# Fitting an antibody to the helices of a PTS IIA subunit

The surface this antibody covers is mostly helical, with acidic side chains flanking a strip of greasy and neutral polar ones. It belongs to the IIA subunit of a PTS lactose/cellobiose transporter from Gammaproteobacteria, and the binder is an Fv, a pair of heavy-chain and light-chain variable domains.

Target sequence: METNSVLDEEYLMNLLCQAGAAKSAAMDAIFKAREGSHSEALHQLQISDEIFKEVHKCQTELISMDEGKGKIQMTLILTHIQDHIMNGMLCKEIATELVELYRQCKEKQNA

Starting antibody: VH: EVQLVESGGGLVQPGGSLRLSCAASGFTSSFSFVHWVRQAPGKGLEWVASIRTDNSNTYYADSVKGRFTISADTSKNTAYLQMNSLRAEDTAVYYCARFEIDISEDYILKIYWGQGTLVTVSS VL: DIQMTQSPSSLSASVGDRVTITCRASQSIYLFLAWYQQKPGKAPKLLIYSLGTLQSGVPSRFSGSRSGTDFTLTISSLQPEDFATYYCQQFLRRPRTFGQGTKVEIK

The two are predicted to dock like this:
């Protein structure tokens, strides 16, 4: 979690795959909810949420190291990572709403 | 389908040298790392060295730094581990592992392992 | 260096048992942890990375969880093919370090 590890290409690759894992969990939650497996859907949303919280801590450390003064060199790969993190967070927020929508739809079908 | 095949292991005396190869076949992405991981008989796994295959950045465990050199030949899709000044404690099965991000699958991590090659350092 | 302490070092279990394996990091690794399965004479096989991302072909009876720096691999109903040695590995920073392993044996 030092400046060296944040700028390391392997660390950046691993951070990108964390964001991918969190997005994958959010998408799987939608699938589980569509199949009627609501408790599994909520579990996948919890996984996605916990991963994004940890990814956000990594982003916060980058902001702290930069001090708003451009101390961190912004590379194309780092920008790409930020884009994927933001897209994944949006995906997780939407997945949360879709899981609830499917829950309500299934209850109406069973009621 | 990515397959990794290690070769170059064998019996060598202390102070000797060996060169291990890790040849990949099948699809490989440009954003990938090859790792060498070793396992002494009856023991656990130990990371040895890493290389980013497209820009040749290299990293070493302290136990092998200065004695081992990792390299890659992208034209042959092969990584190498040059092991010099071998010691008895280097005796192990050496695995290569390739870590890739599959950009066609939303940056999901893929990890491929070879079957290992045995290095025995004994007088 | 980040040390990974795995427990237990071995366990005996019967088919159908629920098995838990714990791996503790010596410092925060966020969620940069992977679980591997290794059978005798074979290379390790990745089961889970991050918190609970199962690799393709890994059965859903495998799951991962975390509390602080303590990570847990759970096998909900042990099958004959699950008798193996399991390793955790942190991939936050170099050197990449593994736990000592947990051998799961038939009772």
């Amino acid at each position: 979690m030092e400046t060296n590890s944040v700028l390391d290409e392997e660390y950046l690759m691993n951070l990108l795959c964390q964001a991918g894992a969190a997005k994958s969990a959010a998408m799987d939650a939608i699938f589980k909810a569509r199949e009627g497996s609501h408790s599994e859907a909520l579990h996948q949303l919890q996984i996605s949420d916990e991963i994004f919280k940890e990814v956000h801590k990594c982003q916060t450390e980058l902001i702290s190291m930069d001090e708003g003064k451009g101390k961190i060199q912004m590379t194309l790969i780092l920008t790409h990572i930020q884009d994927h993190i933001m897209n994944g967070m949006l995906c997780k927020e939407i997945a949360t709403e879709l899981v609830e929508l499917y829950r309500q739809c299934k209850e109406k079908q069973n009621a | 389908e990515v397959q990794l095949v290690e070769s170059g292991g064998g019996l060598v005396q202390p102070g000797g040298s060996l060169r291990l190869s890790c040849a990949a076949s099948g699809f490989t992405s440009s954003f990938s790392f090859v790792h060498w991981v070793r396992q002494a008989p009856g023991k656990g796994l130990e990371w040895v060295a890493s290389i980013r295959t497209d820009n040749s950045n290299t990293y070493y465990a302290d136990s092998v730094k200065g004695r081992f050199t990792i390299s890659a030949d992208t034209s042959k899709n092969t990584a190498y581990l040059q092991m010099n000044s071998l010691r008895a404690e280097d005796t192990a099965v050496y695995y290569c592992a390739r870590f890739e991000i599959d950009i066609s699958e939303d940056y999901i991590l893929k990890i491929y392992w070879g079957q290992g090659t045995l290095v025995t350092v004994s007088s | 260096d980040i040390q990974m302490t795995q427990s237990p070092s071995s366990l005996s279990a019967s088919v159908g048992d629920r098995v838990t394996i714990t791996c503790r990091a010596s410092q925060s690794i966020y969620l940069f942890l992977a679980w591997y399965q290794q059978k005798p004479g074979k290379a390790p096989k990745l089961l889970i990375y991050s918190l609970g991302t199962l690799q393709s072909g890994v059965p859903s009876r495998f799951s991962g969880s975390r509390s602080g720096t303590d990570f847990t691999l759970t096998i909900s109903s042990l099958q004959p093919e699950d008798f193996a040695t399991y390793y955790c590995q942190q991939f936050l920073r170099r050197p990449r370090t593994f736990g000592q392993g947990t051998k799961v044996e038939i009772k």

Positions are numbered sequentially along each chain, not by an antibody numbering scheme. Every structure here is modeled, and every verdict on binding is a prediction drawn from the modeled interface rather than a measurement. Each candidate is built from, and compared with, the best design so far, called the parent.

## Along the target's helices

What happens when heavy-chain Y107T is combined with light-chain F32S? Y107 lies against target L16 and H84 and hydrogen-bonds to H80 and H84, while F32 covers target N14, L15 and Q18. Predicted binding is reduced, and the parent stays. The candidate has no reliable docked structure. Trading both rings for small polar groups probably sacrifices buried surface, though their effects cannot be separated.

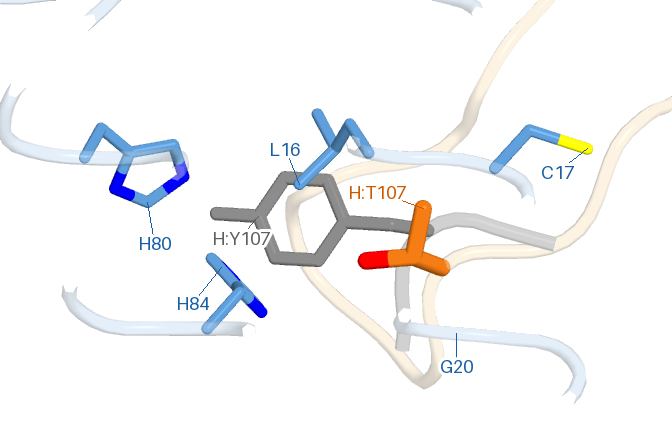
Heavy-chain Y107T near target L16, H80 and H84, with the old side chain in gray, the new one in orange and target residues in blue. Dashes in these pictures mark polar contacts in a single prediction; the discussion ignores those that don't recur across predictions.

How do light-chain L31G and L51M fare together? L31 touches target I51 and E54 and makes a backbone hydrogen bond to Q18; L51 rests against target I47 and E50. The pair is predicted to weaken binding and is dropped. Again the complex cannot be modeled with confidence. Glycine removes a side chain and may loosen the loop, but the methionine could also contribute.

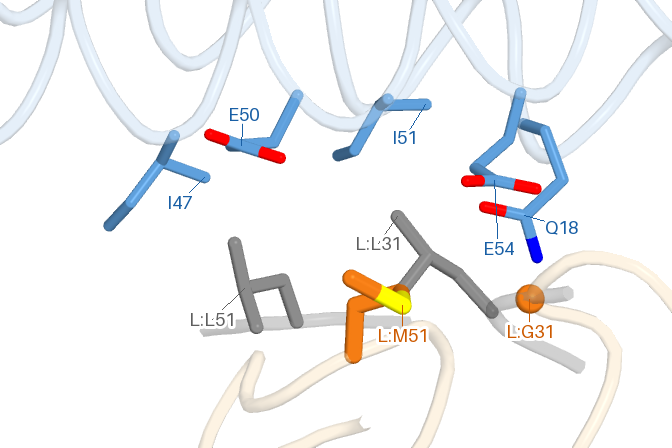
Light-chain L31G and L51M beside target Q18, I47, E50, I51 and E54.

## Around the acidic D8, E9 and E10

What do heavy-chain R52K and light-chain R96Y do to the salt bridges here? The heavy-chain arginine pairs with target E9, and the light-chain arginine with target E10. Predicted binding is improved, and both replacements enter the parent. K52 preserves the bridge to E9, while Y96 lies against E10 and hydrogen-bonds to it. Elsewhere, heavy-chain I101 gains target C17 and light-chain F32 gains target C58, although heavy-chain Y59 loses its bond to D8. A closer overall fit may outweigh the lost charge, but neither replacement can be credited alone.

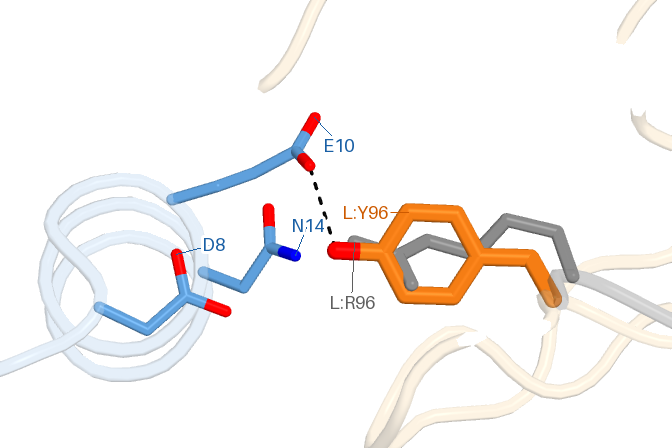
Light-chain R96Y with target D8, E10 and N14.

## The middle of the interface

What comes of heavy-chain I108Y with light-chain F32L? I108 only grazes target C17, whereas F32 now touches target Y11, N14, L15, Q18 and C58. This candidate is expected to reduce affinity sharply and is set aside. No trustworthy pose emerges. Leucine may cover too little of the ring's site, or the bulky tyrosine may crowd its neighbors.

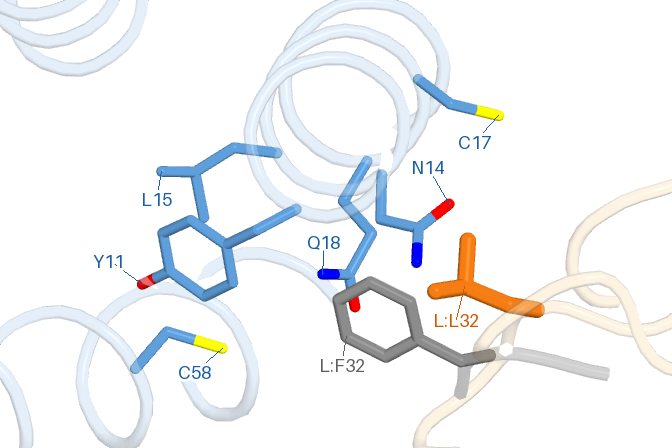
Light-chain F32L among target Y11, N14, L15, Q18 and C58.

How does the interface respond to light-chain F32K and R94M? F32 occupies that same site, and R94 forms salt bridges with target D8 and E10. Predicted binding is greatly reduced, so neither is kept. The docking is too uncertain to read, but chemistry suggests two possible costs: a charge enters an uncharged patch, and another disappears from an acidic one.

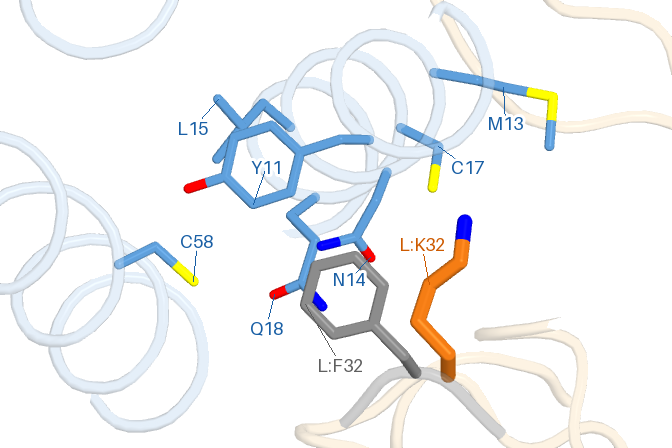
Light-chain F32K near target Y11, N14, L15, Q18 and C58.

And what about light-chain F32I by itself? The phenylalanine stretches from target Y11, N14, L15 and Q18 across to C58. The replacement is predicted to impair binding, and F32 stays. Isoleucine retains N14 and Q18 but loses Y11, L15 and C58. Being hydrophobic is apparently not enough: the site seems to need a broad ring, which also fits the serine, leucine and lysine candidates.

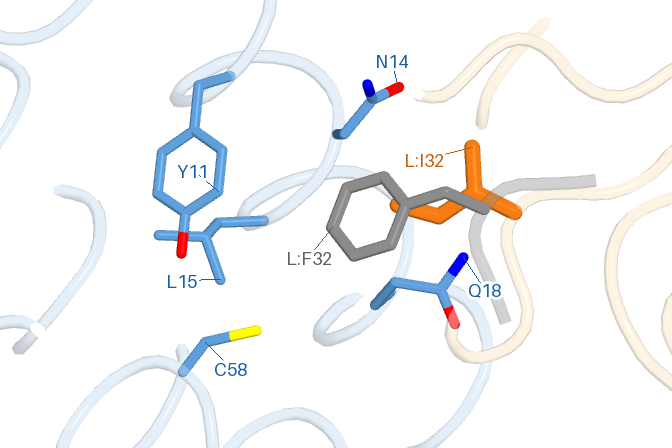
Light-chain F32I with target Y11, N14, L15, Q18 and C58.

## The E9 side of the interface

What follows from heavy-chain K52N with light-chain Y96D? K52 bridges to target E9, and Y96 touches and hydrogen-bonds to target E10. Together they are predicted to weaken binding, and the parent stands. N52 offers E9 a hydrogen bond in place of the salt bridge, D96 makes no lasting contact, and several contacts shift elsewhere. Removing a positive charge while adding a negative one probably suits this acidic stretch poorly.

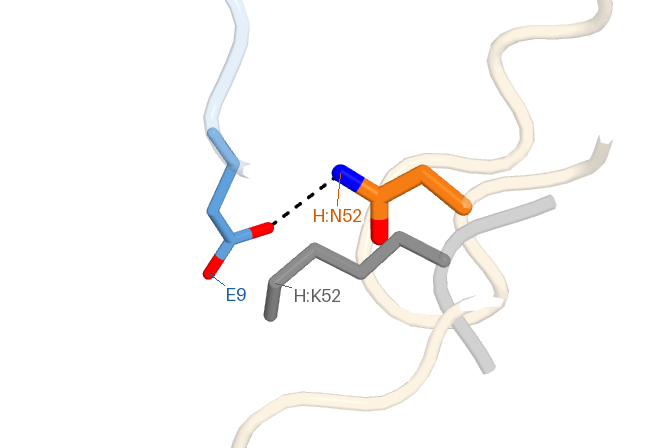
Heavy-chain K52N beside target E9.

Does heavy-chain N55G make a difference? N55 sits in CDR-H2 without consistently touching the target. Predicted binding is essentially unchanged, and the parent keeps its asparagine. Glycine makes no contact either, so the position seems to contribute little.

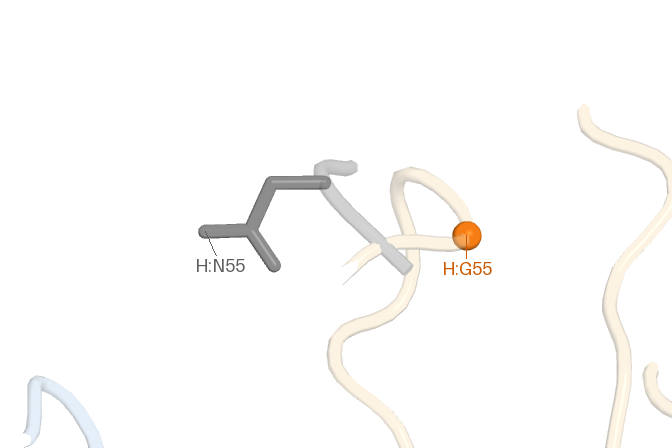
Heavy-chain N55G, with the old binder laid onto the new pose and no target residue close enough to be drawn.

## Beside Y11 and E61

What does light-chain L92Y do? The leucine, in CDR-L3, leans on target Y11. The replacement is expected to enhance affinity and joins the parent. Tyrosine keeps the Y11 contact and adds a hydrogen bond to target E61, so its ring and hydroxyl likely each find a suitable partner. Light-chain neighbors adjust: Y30 lets go of target E54 and E61, L31 loses its bond to Q18, and Y49 gains one to the backbone of target N14.

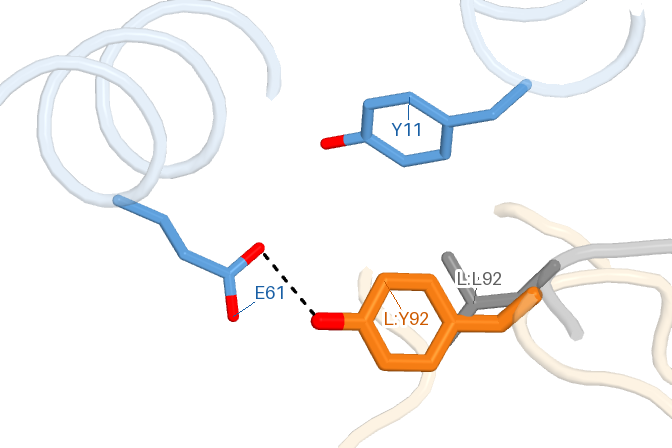
Light-chain L92Y with target Y11 and E61.

## From M13 to C17

How do heavy-chain F31W and light-chain Y49P work out? F31 touches target E9, M13 and I77. Y49, a framework residue, lies against target C17 and Q18 and hydrogen-bonds to the backbone and side chain of N14. Predicted binding is reduced, and both are discarded. Tryptophan extends its reach to target L12 and L16, but proline makes no stable contact. Losing the tyrosine may outweigh any benefit of the larger ring.

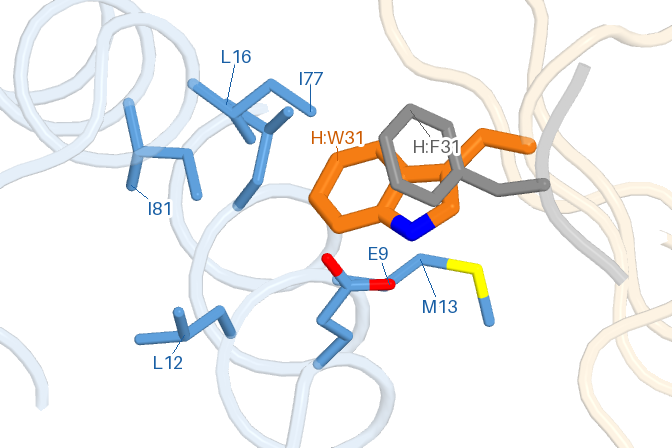
Heavy-chain F31W near target E9, L12, M13, L16 and I77.

What is the effect of heavy-chain F99E with heavy-chain I101V? Within CDR-H3, F99 just brushes target E10 and M13, and I101 contacts target M13 and C17. The combination is predicted to impair binding and is not adopted. Valine keeps both of its partners, while E99 brings a negative charge close to E10. Repulsion is the likelier explanation, although a cost from the smaller valine cannot be excluded.

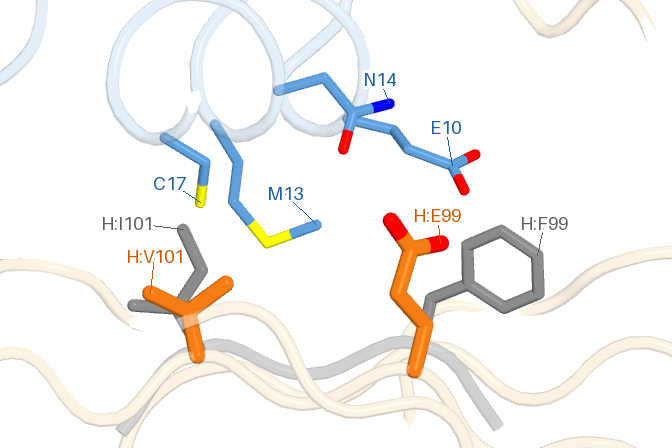
Heavy-chain I101V and F99E with target E10, M13, N14 and C17.

What about heavy-chain L109F alongside light-chain R94K? L109 touches target C17, and R94 bridges to target D8 and E10. This pair is predicted to strengthen binding, and both are carried forward. F109 stays on C17, while K94 keeps the salt bridges and also settles against D8. Heavy-chain Y59 now touches D8 and heavy-chain F99 meets E10 and N14, although light-chain Y96 leaves E10. Snugger packing with the charge preserved may explain the result, but either replacement could be responsible.

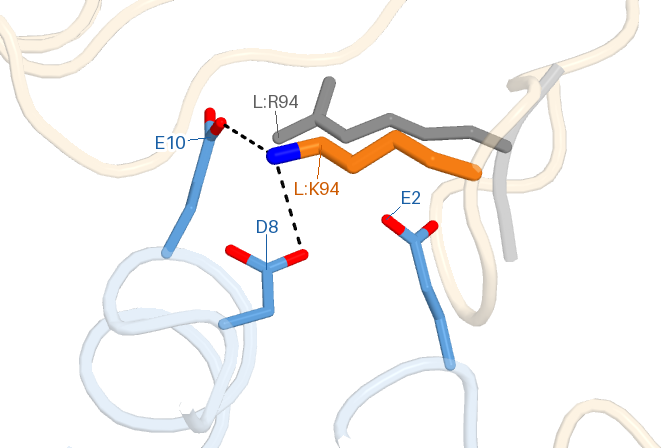
Light-chain R94K near target E2, D8 and E10.

## The edge at E50 and I51

Do heavy-chain K110R and light-chain L51A matter? K110 has no persistent partner on the target, and L51 touches target E50 and I51. Predicted binding is about the same, so the parent is retained. Neither new residue holds a contact, and a few others shift. The leucine's contribution at this edge may be modest.

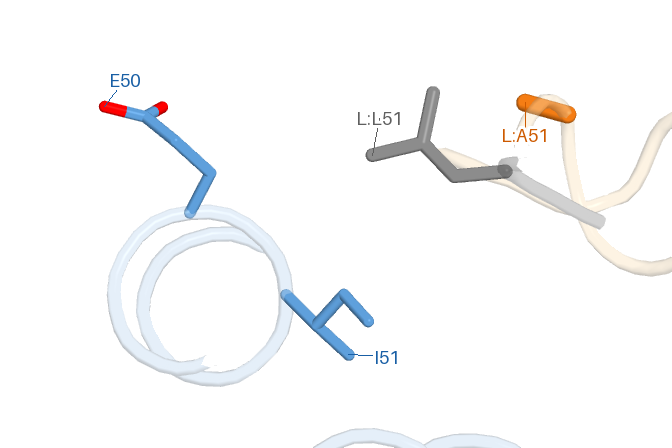
Light-chain L51A beside target E50 and I51.

## Around M13 and N14

What happens with heavy-chain F31L and light-chain F91L? F31 rests on target M13 and I77, and F91 on target N14. The candidate is expected to reduce affinity and is left behind. The heavy-chain leucine loses touch with the target, while the light-chain one makes only a backbone hydrogen bond to N14. Heavy-chain F99 also slips off E10 and N14. The smaller side chains probably fill these sites less well.

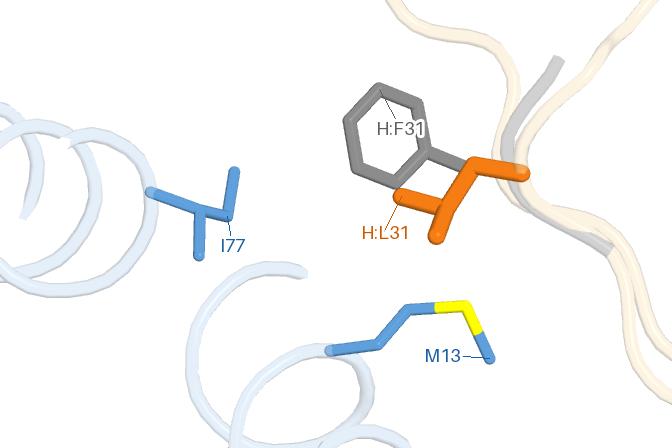
Heavy-chain F31L with target M13 and I77.

How does light-chain Y49I fare alone? The tyrosine lies against target N14 and C17 and hydrogen-bonds to N14. Predicted binding is reduced, and Y49 remains. Isoleucine makes no lasting contact, and although light-chain S50 gains a bond to target Q18, heavy-chain F99 loses E10 and N14. As with proline, the likely problem is the absence of both the ring's reach and its hydroxyl.

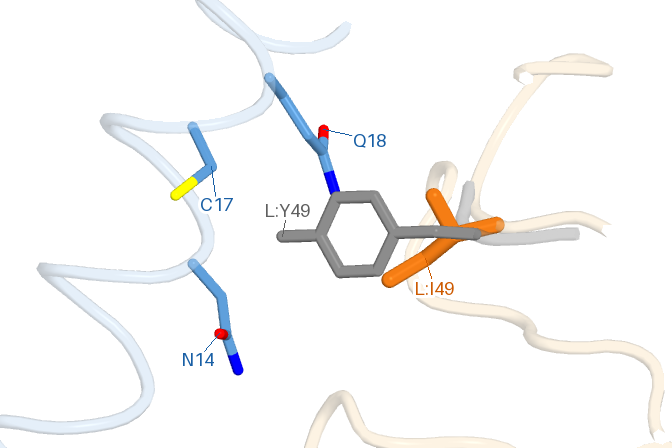
Light-chain Y49I near target N14, C17 and Q18.

What if heavy-chain F31L is paired with heavy-chain Y59E? F31 spans target M13 and I77, while Y59 sits against target D8. These replacements are predicted to weaken binding and are not kept. Leucine reaches M13 but not I77, and glutamate finds no stable partner. Thinner packing and an acid facing an acidic stretch are both plausible causes.

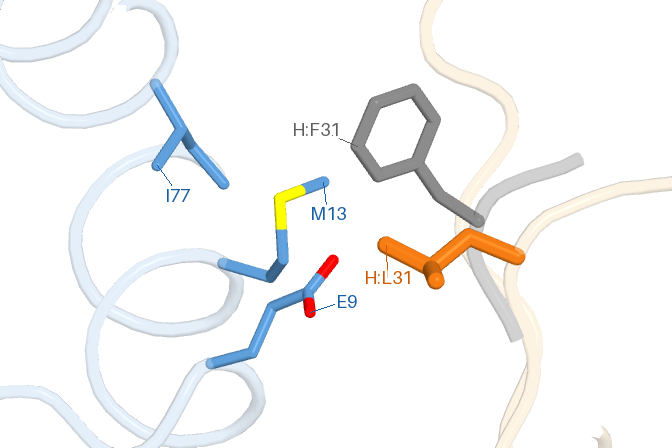
Heavy-chain F31L beside target E9, M13 and I77.

## What this surface favors

The best design carries heavy-chain R52K and L109F with light-chain L92Y, R94K and R96Y. Its modeled interface is confident, and its predicted binding is greatly improved over the start.

Final antibody: VH: EVQLVESGGGLVQPGGSLRLSCAASGFTSSFSFVHWVRQAPGKGLEWVASIKTDNSNTYYADSVKGRFTISADTSKNTAYLQMNSLRAEDTAVYYCARFEIDISEDYIFKIYWGQGTLVTVSS VL: DIQMTQSPSSLSASVGDRVTITCRASQSIYLFLAWYQQKPGKAPKLLIYSLGTLQSGVPSRFSGSRSGTDFTLTISSLQPEDFATYYCQQFYRKPYTFGQGTKVEIK

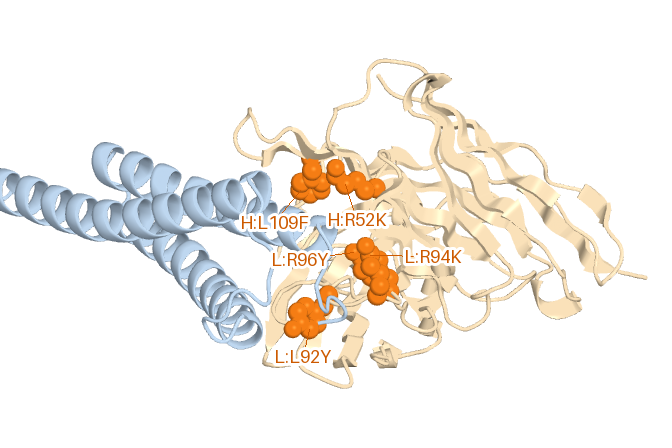
The whole final complex, with the target in pale blue, the binder in pale orange and the side chains that differ from the start as orange spheres.

The predictions favor aromatic side chains along the target's helices. Single replacements give the clearest evidence, all in the light chain: F32 spanning target Y11, N14, Q18 and C58, Y49 bonding to N14, and Y92 linking Y11 with E61. Paired replacements give more tentative support to heavy-chain F31 on target M13 and I77, Y107 on L16 and H84, and F109 on C17, and to light-chain F91 on N14.

At the acidic flanks, the models favor positive partners, with heavy-chain K52 facing target E9 and light-chain K94 facing D8 and E10. Light-chain R66 also bridges to target E50 and E54, though it is never varied. Not every salt bridge appears necessary, since the best design does without light-chain R96.

Heavy-chain 55 and 110 and light-chain 51 look tolerant of the changes tried. What the predictions discourage is swapping the central rings for smaller or non-aromatic side chains, and placing acidic residues near target D8, E9 and E10.